User: The target is the metal/formaldehyde-sensitive transcriptional repressor.

Target sequence: MTHSEKEKQKLVNRMRRIRGQIDAIQRVLEEDGSCLAILQQATACRGALDGFIAEVVEDHIREHVIDPERRGSPQSEAAEELIEIMHSYLT

Starting binder: GRLSDAEYNRRSGREIFRLIAPGFPPEKIVRLAAALAREKRRTGDPESRASKAYSILRSSFEAALASPEAEEIFARFSPEQIEALERYLAQVR

Structure prediction before any mutation:
Amino acid sequence: MTHSEKEKQKLVNRMRRIRGQIDAIQRVLEEDGSCLAILQQATACRGALDGFIAEVVEDHIREHVIDPERRGSPQSEAAEELIEIMHSYLT
Amino acid sequence: GRLSDAEYNRRSGREIFRLIAPGFPPEKIVRLAAALAREKRRTGDPESRASKAYSILRSSFEAALASPEAEEIFARFSPEQIEALERYLAQVR
């Protein structure tokens, strides 16, 4: 599996998990579950989607913005540091 | 040929903010900038994780502001939020 295909598979797996979380919320609603249970699960699903968005942005920066010919350069290393810190603050 | 470091940073900077701006709330981006500026100042070490991340975020912000796409890139930012970014990243014109 190529690097690009490996990254795509990680994103697809994340989407499968999010889809399962949405299905779980639907079941709670159909079973007349509590408002608290719905909110807890919806909040978790929102967090998972935030993580998915962050990963898409990070993958695109790594794949298309960081020049392969400049990997290991000070600028490329700084971009990787930003990506790592960004994940912590923006998700 | 090979792009100069300045040309590379200008191109990559515009792309970084172009990707971040639609994906995350502007207030979180401002908070990230504030946190990096604070941590860079606290460590005083230009080789720290925070200093490296601050440097690329600063150059990225500067390139995005100077670009012909600036209005699009910053469309969801209030003037107050742009001013805060300018303050934290110390690249005011």
């Amino acid at each position: 599996m190529t690097h690009s295909e490996k990254e795509k598979q990680k994103l697809v797996n994340r989407m499968r998990r999010i889809r399962g979380q949405i299905d779980a919320i639907q079941r709670v609603l159909e079973e007349d579950g509590s408002c608290l249970a719905i909110l807890q699960q919806a909040t978790a699903c929102r967090g998972a989607l935030d993580g998915f968005i962050a990963e898409v942005v990070e993958d695109h920066i790594r794949e298309h913005v960081i020049d392969p010919e400049r990997r290991g350069s000070p600028q490329s290393e700084a971009a990787e540091e930003l990506i790592e810190i960004m994940h912590s603050y923006l998700t | 040929g090979r792009l100069s470091d300045a040309e590379y940073n200008r191109r990559s900077g515009r792309e970084i903010f172009r990707l971040i701006a639609p994906g995350f709330p502007p207030e979180k981006i401002v908070r990230l900038a504030a946190a990096l500026a604070r941590e860079k100042r606290r460590t005083g070490d230009p080789e720290s994780r925070a200093s490296k991340a601050y440097s690329i975020l600063r150059s990225s912000f500067e390139a995005a502001l100077a670009s012909p796409e600036a209005e699009e890139i910053f469309a969801r930012f209030s003037p107050e939020q742009i001013e805060a970014l300018e303050r934290y990243l110390a690249q005011v014109r």

All structures and binding effects discussed here are computed predictions, and none is a measurement.

Classify the binder mutant L19K/L36F as affinity-enhancing, affinity-reducing or neutral toward the target.

Advisor: Predicted to be affinity-reducing, so the starting design remains the incumbent. Binder L19, in helix 1, rests against target H60 and I61, while L36, in helix 2, meets target I85. The mutant cannot be placed reliably on the target. Lysine brings charge to a largely nonpolar contact and phenylalanine adds bulk, so either could be responsible.

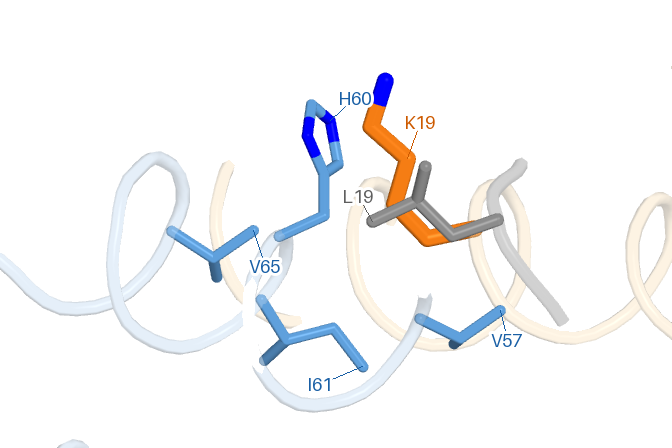
L19K near target V57, H60, I61 and V65, with the old side chain in gray, the new one in orange and target residues in blue. Throughout, dashed lines are the polar contacts of just the one model drawn; the text follows the consensus of the predictions, so the two can differ.

User: Categorise N9D/I20F: affinity-enhancing, affinity-reducing or affinity-neutral.

Advisor: Affinity-neutral in the prediction, and the incumbent stays. Both swaps are in helix 1. Binder N9 only grazes target Q75, and D9 finds no lasting partner. F20 lies against target M86 just as I20 does, so the larger ring adds no partner here. Elsewhere, binder L32 loses target L90 and binder I56 loses target A79.

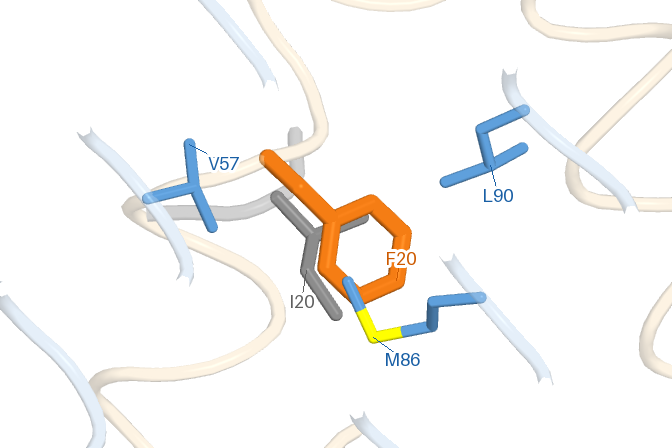
I20F beside target V57, M86 and L90.

User: What's I20L/T43S likely to do to binding?

Advisor: Likely nothing, so neither swap is kept. Leucine is as large and as nonpolar as isoleucine, and it preserves the contact with target M86. Binder position 43, in helix 2, has no persistent partner as threonine or serine. Binder S12 picks up target V65, while binder Y8 and L57 lose target Q75 and L82, respectively.

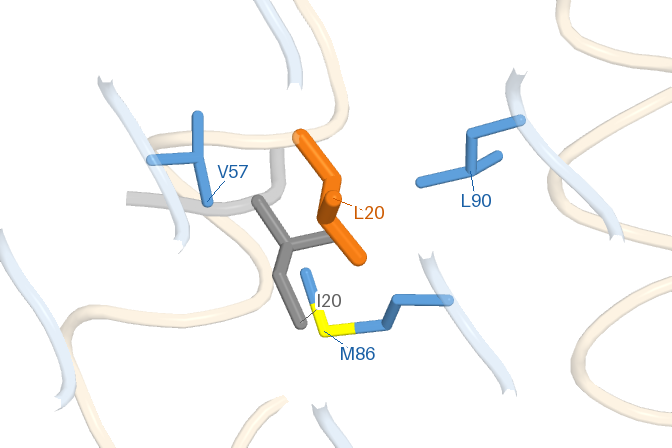
I20L alongside target V57, M86 and L90.

User: Predict the outcome of I20F/I56R on complex formation with the target.

Advisor: Complex formation is predicted to be favoured, and this mutant becomes the incumbent. Binder F20 now reaches target V57 as well as M86. In helix 3, R56 retains isoleucine's contacts with target A78, A79 and L82, although binder Y8 loses target Q75. Arginine's long stem can cover nonpolar surface, and its charge may suit this acidic target helix. I20F gave no predicted gain alongside N9D, which hints that R56 matters, but neither swap is tested alone.

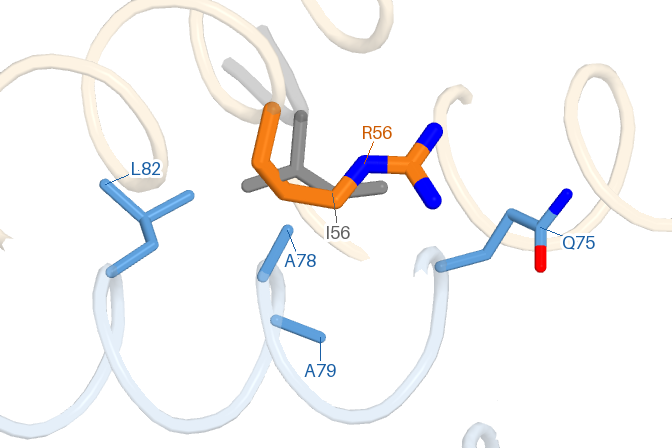
I56R near target Q75, A78, A79 and L82.

User: Where does L65R land relative to the incumbent?

Advisor: On par in predicted binding, and it is not adopted. Binder position 65 lies in helix 3 and makes no sustained contact with the target as either residue, which probably explains why the added charge matters so little.

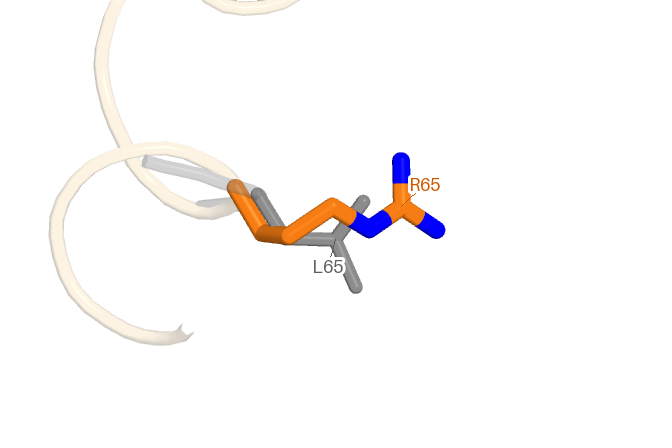
L65R, with no target residue close enough to be drawn.

User: Does R49Y/L57E weaken binding?

Advisor: Yes, it is predicted to weaken it sharply, and the incumbent holds. In helix 3, binder R49 forms salt bridges with target E81 and E84, and binder L57 touches target L82. The mutant has no dependable binding arrangement. Tyrosine cannot replace those charge pairs, and glutamate puts a negative charge beside a leucine on an already acidic helix. Both are plausible causes.

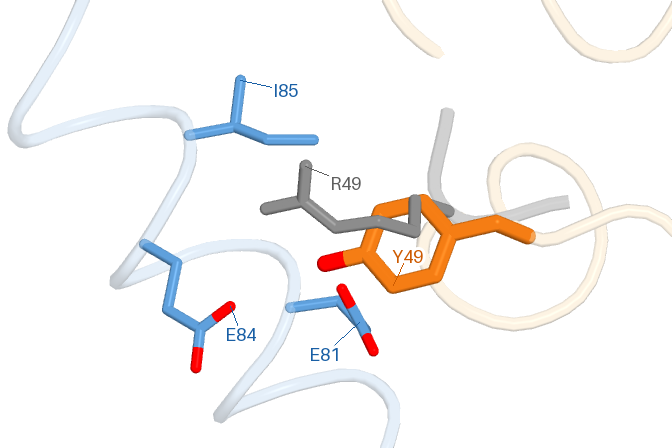
R49Y, overlaid on the incumbent's pose, near target E81, E84 and I85.

User: Classify Y8R/L32M as affinity-enhancing, affinity-reducing or neutral.

Advisor: Strongly affinity-reducing, by prediction, so it is dropped. Binder Y8, in helix 1, hydrogen-bonds to the backbone of target D67 and lies against target D67 and R70. Binder L32, in helix 2, meets target Y89. The mutant's position on the target is too uncertain to read new contacts. Methionine is a mild replacement, whereas arginine removes the ring and brings like charge toward target R70, making Y8R the likelier culprit.

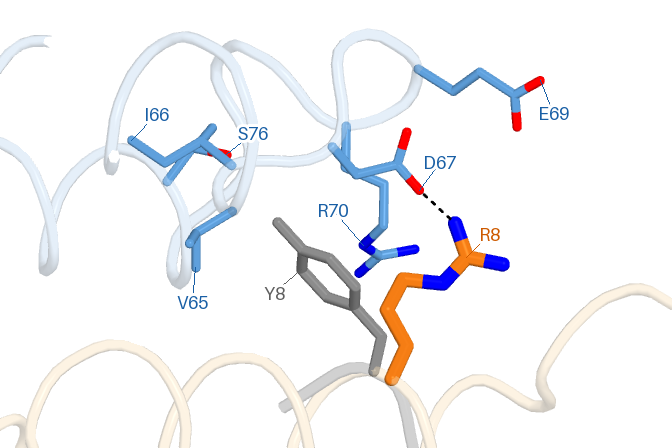
Y8R among target V65, I66, D67, E69, R70 and S76.

User: Categorise F24M/L36M: affinity-enhancing, affinity-reducing or affinity-neutral.

Advisor: Predicted to be affinity-reducing by a wide margin, leaving the incumbent in place. From the loop after helix 1, binder F24 covers target A54, V57 and L90, while binder L36 meets target I85. No trustworthy complex emerges for the mutant. Both replacements are nonpolar, so shape may matter here: flexible methionine reproduces neither a flat ring nor a branched leucine. The two effects cannot be separated.

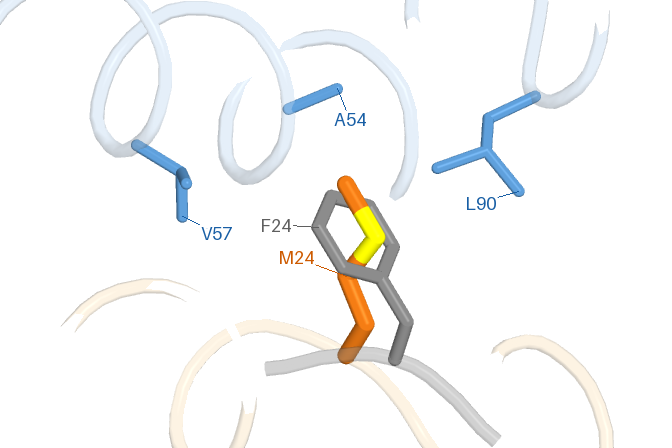
F24M beside target A54, V57 and L90.

User: What's K28V likely to do to binding?

Advisor: Likely diminish it greatly, so the swap is rejected. Binder K28, in helix 2, only brushes target Y89 and L90, yet with valine the model no longer settles on a bound position. Such light contacts do not explain so large a loss. Lysine's length or positive charge may be useful near the end of the target chain.

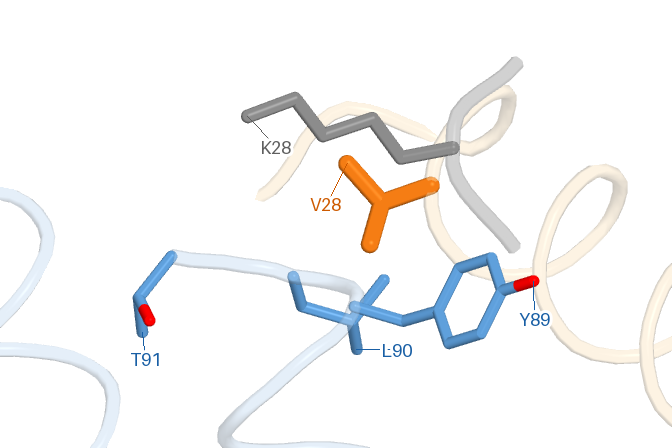
K28V, overlaid on the incumbent's pose, near target Y89, L90 and T91.

User: Predict the outcome of S12V/A53L on complex formation.

Advisor: Complex formation is predicted to be favoured, making this the new incumbent. In helix 1, binder S12 skims target V65, whereas V12 sits firmly against it. In helix 3, L53 keeps alanine's contact with target E81 and trades target L82 for I85. Both swaps add nonpolar surface beside nonpolar partners, a plausible source of the gain.

Binder Y8 also regains target Q75 and hydrogen-bonds to target S76, and binder R2 meets target R70. The improvement comes despite binder L36 losing target I85 and binder R49 losing its salt bridge to target E81.

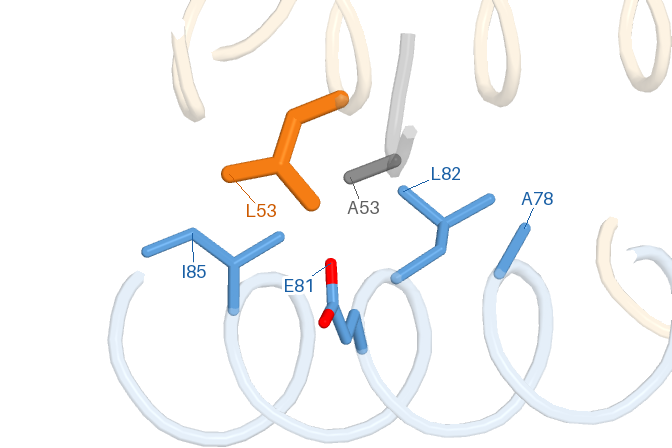
A53L near target A78, E81, L82 and I85.

User: Where does S4E land relative to the incumbent?

Advisor: Above it in predicted binding, so E4 is carried forward. At the start of helix 1, serine and glutamate alike have only marginal contact with target R70, but the surroundings shift. Binder D5 gains a hydrogen bond to target Q75, and binder R11 a salt bridge to target D67. Target R70 loses its backbone hydrogen bond with binder L3, but also its unfavourable closeness to the like-charged binder R2. The benefit therefore seems indirect, perhaps arising from a better local charge balance.

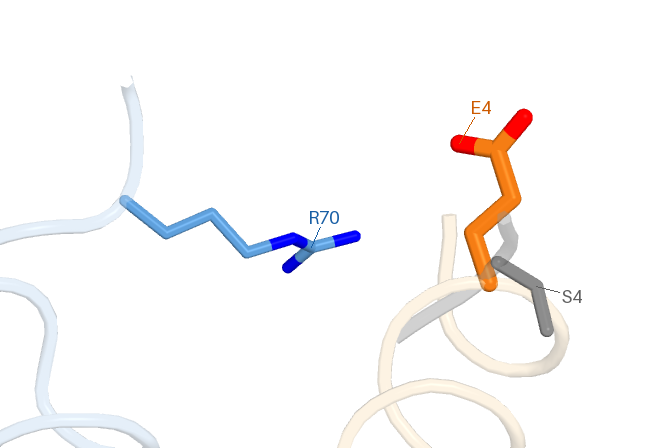
S4E near target R70.

User: Does Y8D/F20I weaken binding?

Advisor: Yes, severely according to the prediction, and the incumbent is retained. Binder Y8 touches target D67, R70 and Q75, with hydrogen bonds to the D67 backbone and S76. D8 forms a salt bridge with target R70 and hydrogen-bonds to Q75, but gives up D67 and S76. Binder F20 by now spans target V57, I83, M86 and L90, while I20 reaches only M86. Despite some added contacts from binder V12 and I16, a new salt bridge apparently cannot make up for two lost rings.

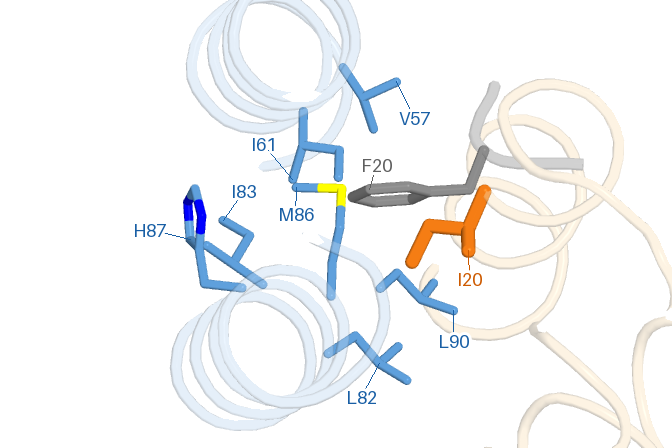
F20I among target V57, I61, L82, I83, M86, H87 and L90.

User: Classify E15D/R49M as affinity-enhancing, affinity-reducing or neutral.

Advisor: Predicted to be heavily affinity-reducing, so neither swap survives. Binder E15, in helix 1, leans on target V65, and binder R49 at this stage has just a faint contact with target E84. The mutant cannot be positioned with any certainty. Aspartate may be too short to reach the valine, and methionine removes a positive charge near target E81 and E84. Both mutants lacking R49 fare badly, though each carries a second swap.

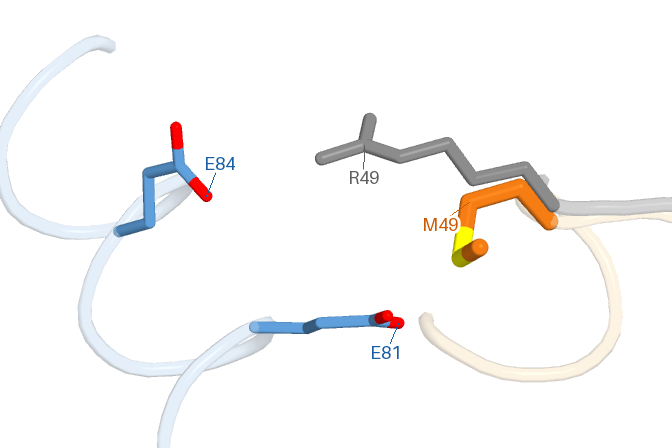
R49M, overlaid on the incumbent's pose, near target E81 and E84.

User: Categorise P22R/K28R: affinity-enhancing, affinity-reducing or affinity-neutral.

Advisor: Affinity-enhancing in the prediction, and it takes over as the incumbent. Binder position 22, in helix 1, has no regular partner before or after. K28 by now touches target L90 and hydrogen-bonds to its backbone. R28 keeps both interactions and adds a salt bridge to target D50. Binder R49 also recovers its bridge to target E84, while binder R31 loses target Y89.

Together with K28V, this suggests that position 28 suits a long, positive side chain, although P22R may contribute too.

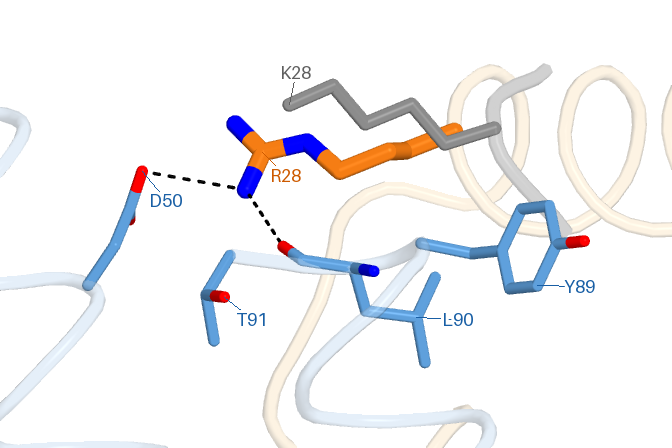
K28R near target D50, Y89, L90 and T91.

User: What's L32M likely to do to binding?

Advisor: Likely very little, and the incumbent keeps its leucine. Binder L32 contacts target I85, Y89 and L90, and M32 exchanges I85 for M86, one nonpolar neighbour for another. Binder F20 gains target I61, while binder R28, L53 and R56 each lose a contact. This tolerance points further toward Y8R as the problem in Y8R/L32M, although the background has changed since then.

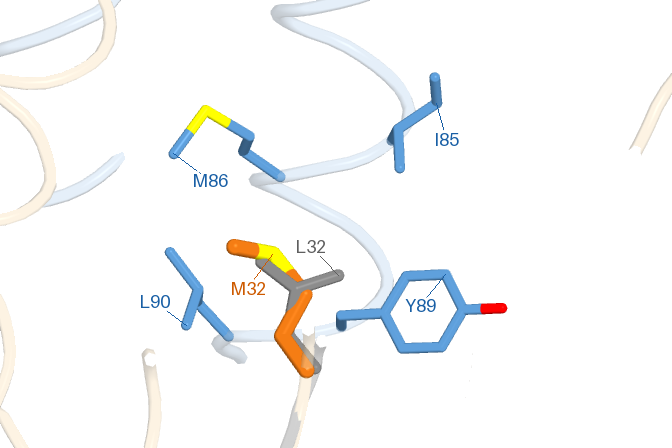
L32M beside target I85, M86, Y89 and L90.

User: Predict the outcome of Y8L/L57V on complex formation.

Advisor: Complex formation is predicted to be strongly disfavoured, so the incumbent stands. Binder L8 still touches target R70 and Q75 but, lacking tyrosine's hydroxyl and reach, loses the hydrogen bonds to target S76 and the D67 backbone. Binder position 57 only skirts target L82 and I85 as either residue, with valine also brushing M86. The salt bridges from binder R11 and R49 to target D67 and E84 disappear too. Losing Y8 looks the likelier cause, though it is not isolated.

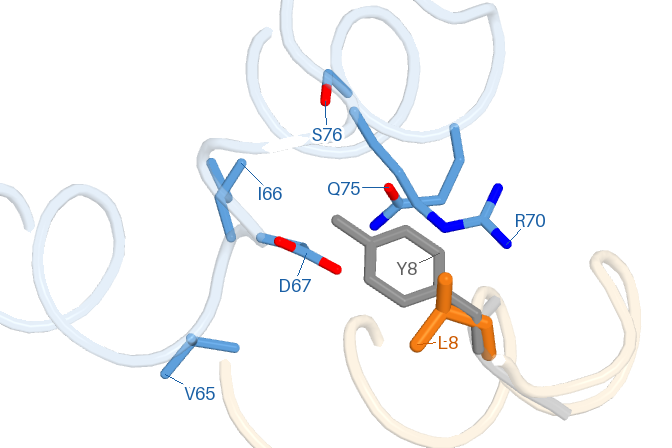
Y8L among target V65, I66, D67, R70, Q75 and S76.

User: Which design is best overall?

Advisor: The one carrying S4E/S12V/I20F/P22R/K28R/A53L/I56R. It is predicted to bind far better than the starting design, and its interface is modelled with confidence.

Final binder: GRLEDAEYNRRVGREIFRLFARGFPPERIVRLAAALAREKRRTGDPESRASKLYSRLRSSFEAALASPEAEEIFARFSPEQIEALERYLAQVR

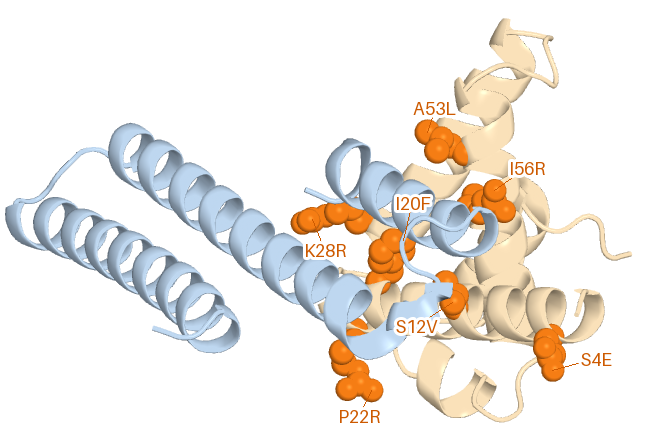
The whole final complex, with the target in pale blue, the binder in pale orange and side chains that differ from the start as orange spheres.

User: What does this target want from a binder?

Advisor: The predictions favour a nonpolar centre bordered by specific polar contacts. Binder F20 and F24 lay aromatic rings over target A54, V57, M86 and L90. Binder V12, I16 and L19 cover the surface around target I61 and V65, while binder L32, L36 and L53 meet target I85 or Y89. Tyrosine suits binder position 8, combining a ring with hydrogen bonds to target D67 and S76.

Around the edges, the predictions favour complementary charges. Binder R11 pairs with target D67, R28 with target D50, R49 with target E81 and E84, and R56 with target E81. Binder D5 pairs with target R70, and nearby E4 appears to help indirectly.

They argue most directly against valine at binder position 28. Replacing Y8, F24 or R49, shortening E15, or putting charge at 19 or 57 also looks risky, though that evidence comes from paired swaps. Methionine is tolerated at 32, and the swaps at 43 and 65, away from the interface, bring no predicted gain.